# Editing a minibinder against a Bombilactobacillus mellifer acetyltransferase

The target is an acetyltransferase from Bombilactobacillus mellifer.

Target sequence: MFISPQFVSDNLPVQLVLPDLNQAKALFAIIANHRDDLKPWMAWVTTVKSIEDEEAFLLNSQQQMYKQKLFLLTICVEGSPAGVITLYDLDFPNHHGKVSYWLSPQYQGHGIASRCLERVLAYAFNQLHLHKLQVWADAFNYKAQHVAQRMGFEHEATMKEELFFNDRYHDMEVFCYVNLAQNV

Starting binder: MSEEERELLELRKEVKKLAKKLRRELEEMAAESKKKKGKKTIEFRSAGFRFVIADDDDAEKALAIFNELLQAEFMLSAIDYELERVRRS

The predicted pose of the binder on its target:
């Protein structure tokens, strides 16, 4: 199994690695200890109640990757699983998809999400031959919106009351990034 | 050339060789699988590579090889990204 090249963000060593069931314990510990920080923005947080639930998530993600329905990477910081970044809703006939991520609150504010997103964009555009990516963020998730904007994503739409979770409807802001380098 | 660039280029060469080998192995398995008419099939997809294989004991082996290929392909993308960064800094 290859280890991707390590890179540094704000003096923290970061690696993107493929999912493995042995990551479940560390990822679940972050989710369990930081639910209040993650739950407002992500419907799935309340469904992950045990290490076994996270193992099932990783296994299902691996199987979906074999069918190229999604592409999930574990964000490792300082040698330990610290978050996830995912290409999903992949539409190869039309060459677009979506990207989402979450990162341990311990490691937020260090540019890590941006640096991971740069590398996933490169993979999506150069290896998967996608043309357009979207980031969907809750209308009140200003941190995620700011990351998308800083990375050069442009606001495309507001999807009113698009998702239902935590007993309310959520407006979703949609940001897009179009691959402009394919002809140069 | 910096030492980082030299190391990345050497790694790229080795990963490209492995990816080529893995693709060839999967292509050979797919060709053998086509001789098994009437069996259910599983489709595997990677960037620029797609194959179908019979859903039997050989499918489990093909899944393992495909997982290695997927890792190699992501590694190549990551190496290329880091090469561009090093060359422009």
């Amino acid at each position: 199994m290859f280890i991707s090249p390590q890179f540094v963000s704000d003096n923290l060593p970061v690696q993107l690695v493929l999912p493995d069931l042995n990551q479940a314990k560390a990822l679940f510990a972050i989710i369990a200890n930081h639910r209040d920080d993650l739950k407002p923005w992500m419907a799935w947080v309340t469904t992950v109640k045990s290490i076994e639930d996270e193992e099932a998530f990783l296994l299902n993600s691996q199987q979906q990757m074999y069918k190229q329905k999604l592409f999930l990477l574990t964000i490792c910081v300082e040698g330990s699983p610290a978050g996830v970044i995912t290409l999903y809703d992949l539409d190869f006939p039309n060459h677009h998809g979506k990207v989402s991520y979450w990162l341990s609150p311990q490691y937020q504010g260090h540019g890590i999400a941006s640096r991971c997103l740069e590398r996933v964009l490169a993979y999506a555009f150069n290896q998967l031959h996608l043309h357009k990516l979207q980031v969907w963020a809750d209308a009140f998730n200003y941190k995620a919106q700011h990351v998308a904007q800083r990375m050069g994503f442009e606001h495309e739409a507001t999807m009113k009351e698009e998702l239902f979770f935590n007993d309310r409807y959520h407006d979703m802001e949609v940001f897009c990034y179009v691959n402009l380098a394919q002809n140069v | 050339m910096s030492e980082e660039e030299r190391e990345l280029l050497e790694l790229r060469k080795e990963v490209k060789k492995l990816a080529k080998k893995l693709r060839r192995e999967l292509e050979e398995m797919a060709a053998e699988s086509k001789k098994k008419k009437g069996k259910k099939t599983i489709e595997f997809r990677s960037a620029g590579f797609r194959f179908v294989i019979a859903d039997d004991d050989d499918a489990e082996k093909a899944l393992a090889i495909f997982n290695e290929l997927l890792q190699a392909e992501f590694m190549l993308s990551a190496i290329d990204y880091e090469l561009e960064r090093v060359r422009r800094s």

Every structure and outcome here comes from computational prediction, and none was measured in a lab.

## Round 1: E43A

The binder's Glu43, on its first strand, only grazed the target's Tyr66. Shortening it to alanine was predicted to impair binding, so the starting design remained the current lead. Ala43 had no lasting contact with the target, but losing so faint a touch does not readily explain the result.

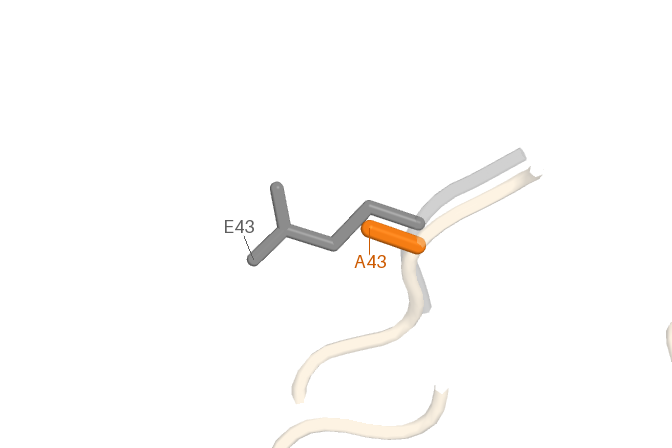
E43A, with the old binder laid onto the new pose and no target residue near enough to draw; close-ups show old side chains in gray, new ones in orange and target residues in blue. Dashes in these pictures mark polar contacts in a single prediction; the text counts only contacts that most of the models share.

## Round 2: Q71E/F74Q/S77N

All three edits fell on the binder's second helix. Gln71 had rested against the target's Met1 and Leu18, and Ser77 against the target's Tyr123 and Gln127. Between them, Phe74 had sat among the target's Ser4, Leu16, Phe71, Leu73 and Tyr123.

The variant was far inferior by the score and was discarded. It could not be placed reliably on the target. Putting a polar glutamine into that largely hydrophobic patch is the obvious suspect, though the other edits may have contributed.

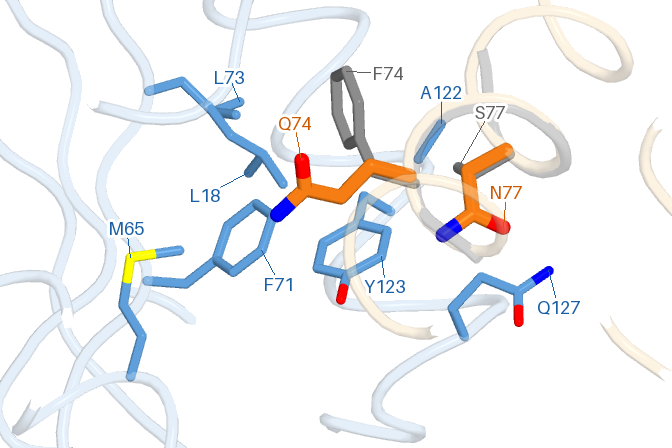
F74Q and S77N laid onto the earlier design's pose, with target residues including Phe71, Leu73, Tyr123 and Gln127.

## Round 3: L18M/A78Y

The binder's Leu18, on the first helix, had touched the target's Phe2, while its Ala78, on the second, lay against the target's Pro5. The pair of edits was predicted to impair binding severely, and the current lead stood. No dependable binding arrangement emerged. A tyrosine ring may simply not fit where alanine's methyl group met the proline, but its effect cannot be separated from that of Met18.

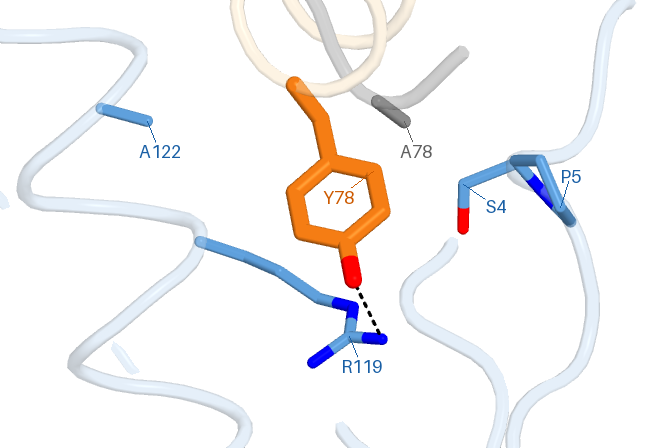
A78Y beside the target's Ser4, Pro5, Arg119 and Ala122.

## Round 4: A78R/Y81L/E82D

On the second helix, the binder's Ala78 and Glu82 had both touched the target's Pro5, and Glu82 also formed a salt bridge with the target's Arg119. The binder's Tyr81 had lain along the target's Glu118 and Arg119, hydrogen bonding to the glutamate.

By the score, this variant was far inferior, and it was dropped. Its position on the target was again uncertain. Arg78 put bulk and positive charge near the target's Arg119, Leu81 had no hydroxyl, and Asp82 had a shorter reach, so any of them could have mattered.

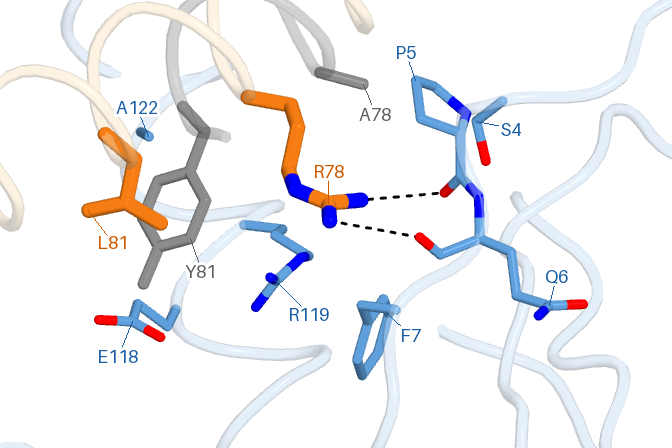
A78R and Y81L, with target residues including Pro5, Glu118 and Arg119.

## Round 5: A47L/M75S/Y81W

The binder's Ala47, in a loop, had touched the target's Gln127 and Leu128. On the second helix, Met75 had covered the target's Phe2 through Pro5, and Tyr81 had its contacts with the target's Glu118 and Arg119.

Together the edits were predicted to improve binding, and all three entered the current lead. Leu47 only brushed the target's Gln68 and Tyr123. Trp81 gave up the hydrogen bond but extended its contact to the target's Ala122. Ser75 hydrogen bonded to the backbone of the target's Ile3, and the binder's unedited Gln71 gained a bond to the backbone of the target's Leu18. The smaller serine may have let the target's N-terminal segment settle against the helix, although no edit was tested alone.

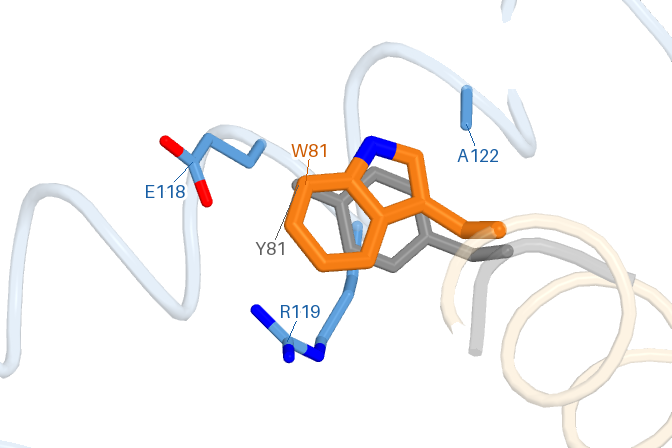
Y81W against the target's Glu118, Arg119 and Ala122.

## Round 6: F66L/Q71L

Both positions lie on the binder's second helix. Phe66 had leaned on the target's Tyr66, and Gln71 had touched the target's Leu18 and hydrogen bonded to its backbone.

The double edit proved inferior by the score and was not kept. Leu66 made no persistent contact. Leu71 touched the target's Phe2, Ser4 and Leu18, but its side chain cannot hydrogen bond. The backbone hydrogen bond between the binder's Arg45 and the target's Tyr66 also disappeared. The added hydrophobic contact apparently did not repay the lost aromatic contact and polar anchors.

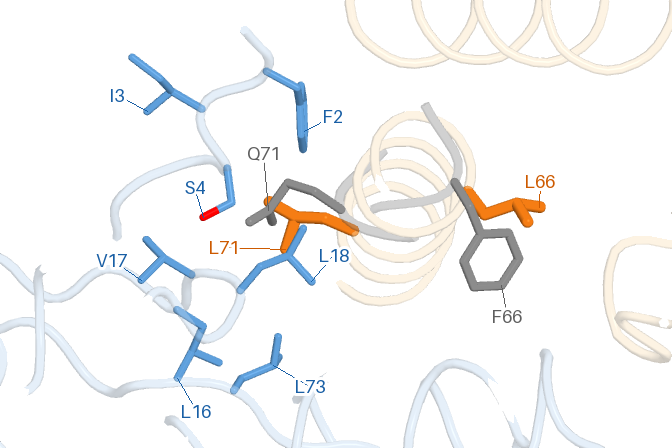
Q71L and F66L, with target residues including Phe2, Ser4 and Leu18.

## Round 7: W81L

The binder's Trp81 had stretched across Glu118, Arg119 and Ala122 on a target helix. Leucine here was predicted to impair binding, so tryptophan stayed.

Leu81 still met the target's Glu118 and Arg119, but contact with Ala122 passed to the binder's Ser77. The binder's Arg85 came near the target's like-charged Arg115, and the binder's Arg45 lost its backbone bond to the target's Tyr66. A flat aromatic ring probably covers the long glutamate and arginine side chains better than a small branched group does.

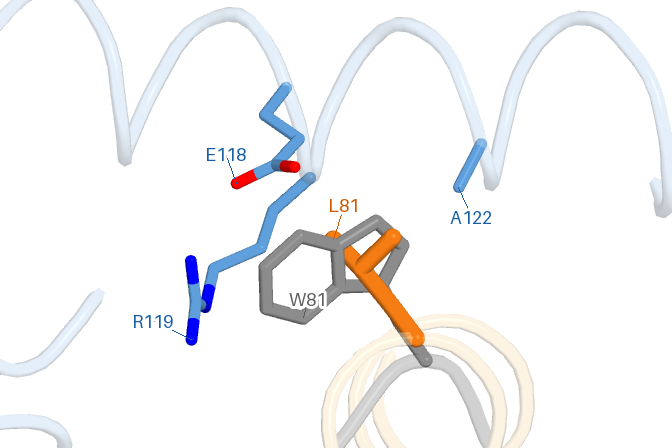
W81L next to the target's Glu118, Arg119 and Ala122.

## Round 8: F44L

Phe44, on the binder's first strand, had made only glancing contact with the target's Tyr66. The leucine variant was superior by the score and became the current lead.

Leu44 sat firmly against that tyrosine, and the binder's Ser77 gained a hydrogen bond to the backbone of the target's Tyr123. This edit came alone, so the gain was its own. The compact side chain probably fitted beside the tyrosine more easily than a rigid ring had.

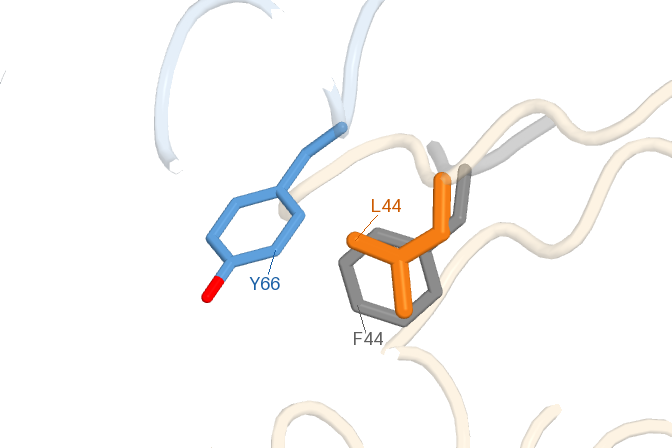
F44L beside the target's Tyr66.

## Round 9: N67R/W81Y

On the second helix, the binder's Asn67 had hydrogen bonded to the target's Tyr66, and Trp81 had covered the target's Glu118, Arg119 and Ala122. The combination was predicted to improve binding, and both edits were carried forward.

Arg67 kept a hydrogen bond to the target's Tyr66 while lying against both that residue and the target's Gln62. Tyr81, the starting residue, no longer reached the target's Ala122 but restored the bond to Glu118. Elsewhere, the binder's Leu11 met the target's Pro5, and the binder's Ser77 lost its recent hydrogen bond. Both new side chains combine surface contact with a hydrogen bond, which may explain the gain, but their shares are unknown.

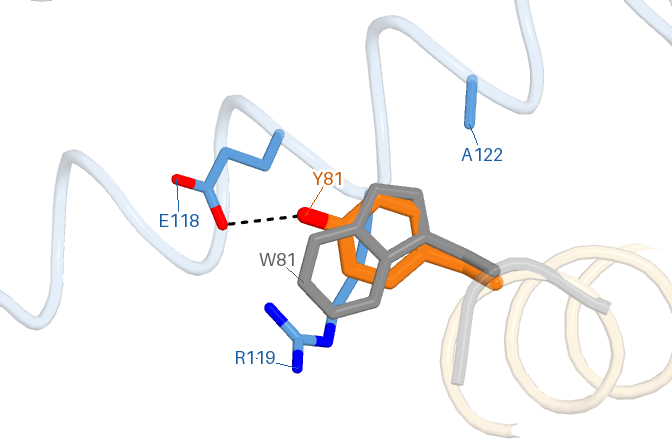
W81Y with the target's Glu118, Arg119 and Ala122.

## Round 10: E43S/F74I/R85G

The binder's Glu43 had skimmed the target's Tyr66, and Phe74 had nestled among the target's Leu16, Phe71, Leu73 and Tyr123. Late in the second helix, Arg85 had sat near the target's Arg119, a like charge.

A large loss of binding was predicted, leaving the current lead unchanged. Ser43 and Gly85 made no stable contacts, and Ile74 fell short of the target's Leu16. The binder's Leu18, Leu44 and Leu47 each lost a contact too. Isoleucine may have underfilled the hydrophobic patch and glycine may have loosened the helix, outweighing any relief of charge repulsion.

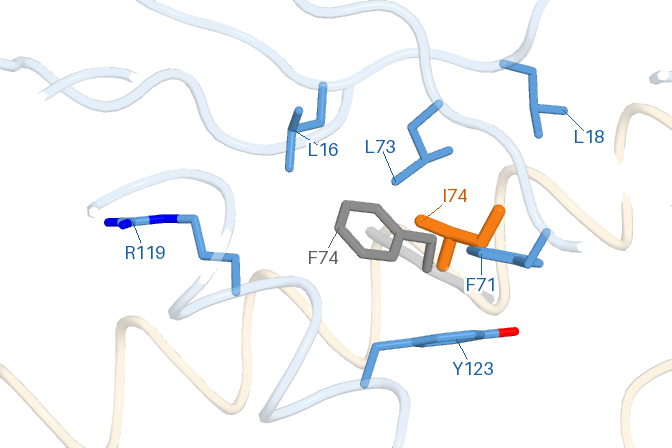
F74I among target residues including Leu16, Phe71, Leu73 and Tyr123.

## Round 11: E43D/R67M/R85V

The binder's Glu43 had lightly touched the target's Tyr66, Arg67 had contacted the target's Gln62 and bonded to Tyr66, and Arg85 had been close to the target's Arg119. This set was far inferior by the score and was set aside.

Asp43 formed a backbone hydrogen bond with the target's Gln68, and Val85 just grazed the target's Arg119. Met67 lay against the target's Leu18, Pro19, Gln62 and Met65 but left Tyr66. That tyrosine also lost the binder's Leu44 contact and Arg45 backbone bond, though it gained the binder's Ile42. A weakened hold on it plausibly outweighed the new contacts.

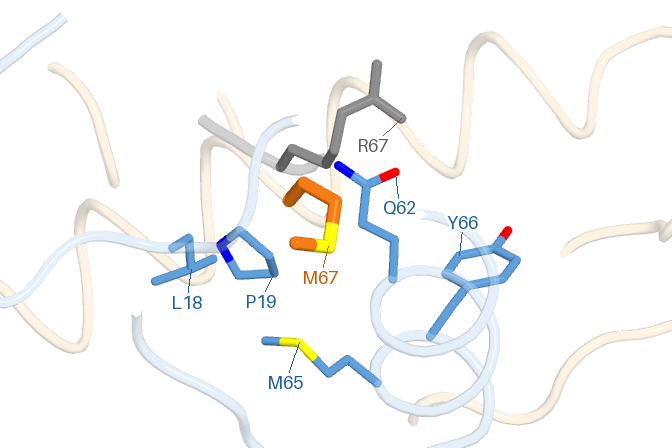
R67M with the target's Leu18, Pro19, Gln62, Met65 and Tyr66.

## Round 12: E43M/E73A

Both binder glutamates had been peripheral, with Glu43 brushing the target's Tyr66 and Glu73, on the second helix, brushing the target's Tyr123. Replacing them was predicted to impair binding, and neither edit was retained. Met43 and Ala73 kept the same faint touches, while the binder's Arg67 slipped off the target's Gln62. These small shifts offer little explanation.

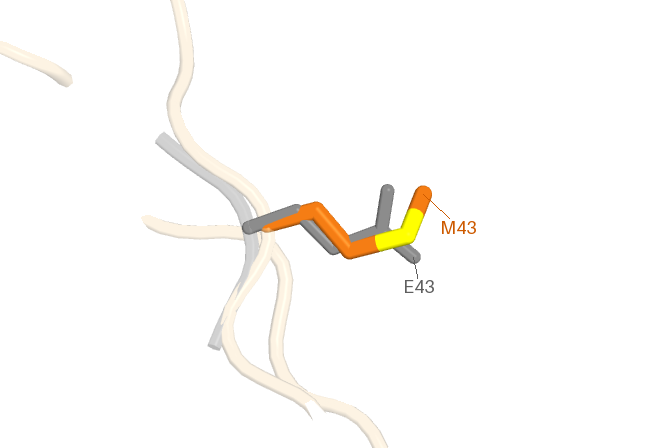
E43M, with no target residue close enough to be shown.

## Round 13: Q71F/S75K/E82Q

The binder's Gln71 had touched the target's Ile3 and Leu18 and bonded to the latter's backbone. The binder's Ser75 had bonded to the backbone of the target's Ile3, and Glu82 had paired with the target's Arg119.

The result was far inferior by the score, and the current lead held. The prediction found no trustworthy placement for this binder. Altering three polar anchors at once, two of them with bulkier side chains, was probably too disruptive.

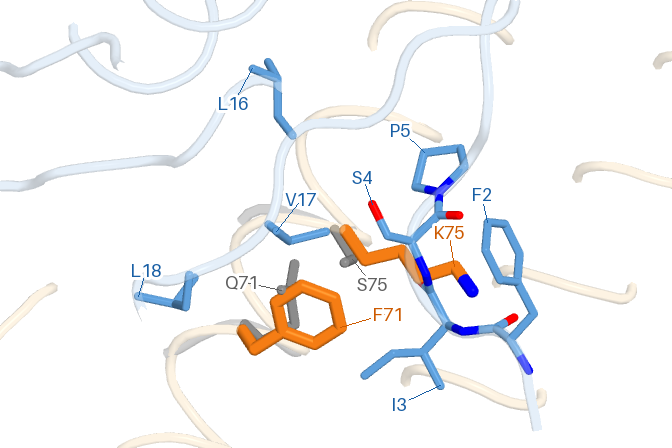
Q71F and S75K laid onto the earlier design's pose, with target residues including Ile3, Ser4 and Leu18.

## Round 14: L44N/R67W

The binder's Leu44 and Arg67 had both pressed against the target's Tyr66, with Arg67 also hydrogen bonding to it and reaching the target's Gln62. These edits were predicted to impair binding and were not adopted.

Asn44 hydrogen bonded to the target's Gln68 instead. Trp67 touched the target's Leu18, Pro19, Gln62 and Met65, just as methionine had. The binder's Arg45 lost its backbone bond, and its Leu11 and Leu18 lost contacts. Once more, fresh contacts nearby did not seem to compensate for letting go of the target's Tyr66.

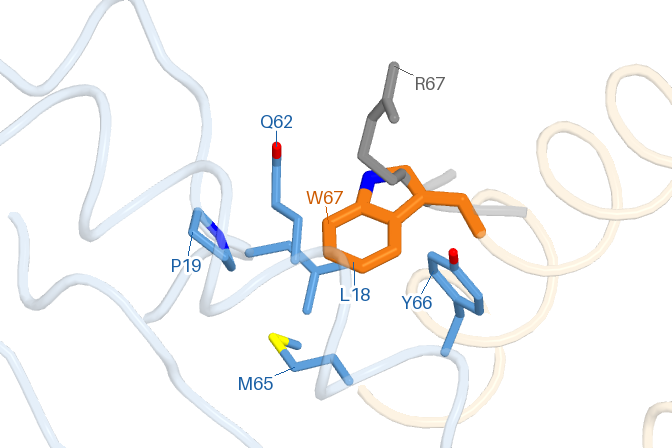
R67W near the target's Leu18, Pro19, Gln62, Met65 and Tyr66.

## Round 15: E82K

The binder's Glu82 had formed a salt bridge with the target's Arg119. Reversing its charge gave a design that was inferior by the score, so glutamate stayed. Lys82 only skimmed the target's Gln6, and the binder's Val15 and Leu18 came away from the target's Ile3. Trading an attractive ion pair for a positive charge near arginine is the likely cause.

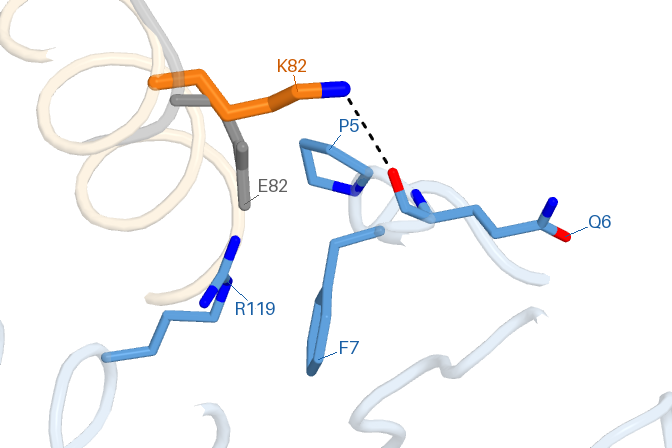
E82K with the target's Pro5, Gln6, Phe7 and Arg119.

## The best design and what the predictions favor

The design from round 9 was the best overall, carrying F44L/A47L/N67R/M75S relative to the start. It was far superior to the starting binder by the score, and its interface was predicted with confidence.

Final binder: MSEEERELLELRKEVKKLAKKLRRELEEMAAESKKKKGKKTIELRSLGFRFVIADDDDAEKALAIFRELLQAEFSLSAIDYELERVRRS

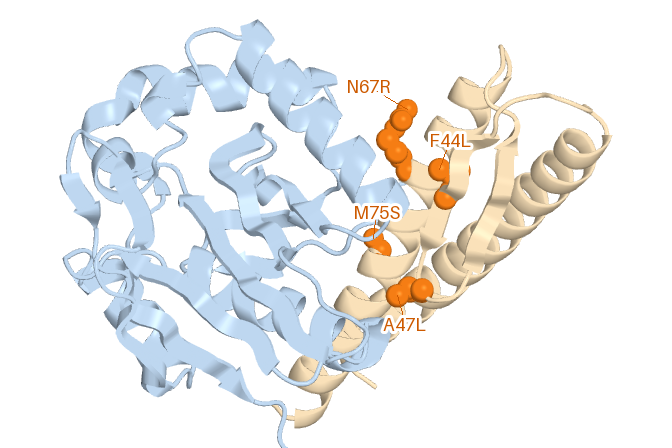
The final complex, with the target in pale blue, the binder in pale orange and side chains that differ from the start as orange spheres.

The predictions favor a second helix with Phe74 in the hydrophobic patch formed by the target's Leu16, Phe71, Leu73 and Tyr123. They also favor surrounding the target's Tyr66 with the binder's compact Leu44, aromatic Phe66, hydrogen-bonding Arg67 and the backbone of Arg45. Every variant seen to lose that backbone bond fared worse.

The target's N-terminal stretch appears to suit polar Gln71 and Ser75 on the binder, which bond to its backbone, and a small Ala78 against its Pro5. The target's Glu118 and Arg119 are best met by an aromatic residue at binder position 81 and glutamate at 82.

Single edits argue against alanine at binder position 43, leucine at 81 and lysine at 82. Combined edits suggest, less certainly, avoiding bulk at 78, smaller or polar residues at 74, and hydrophobic replacements at 67 or 71 that give up a hydrogen bond for more surface contact.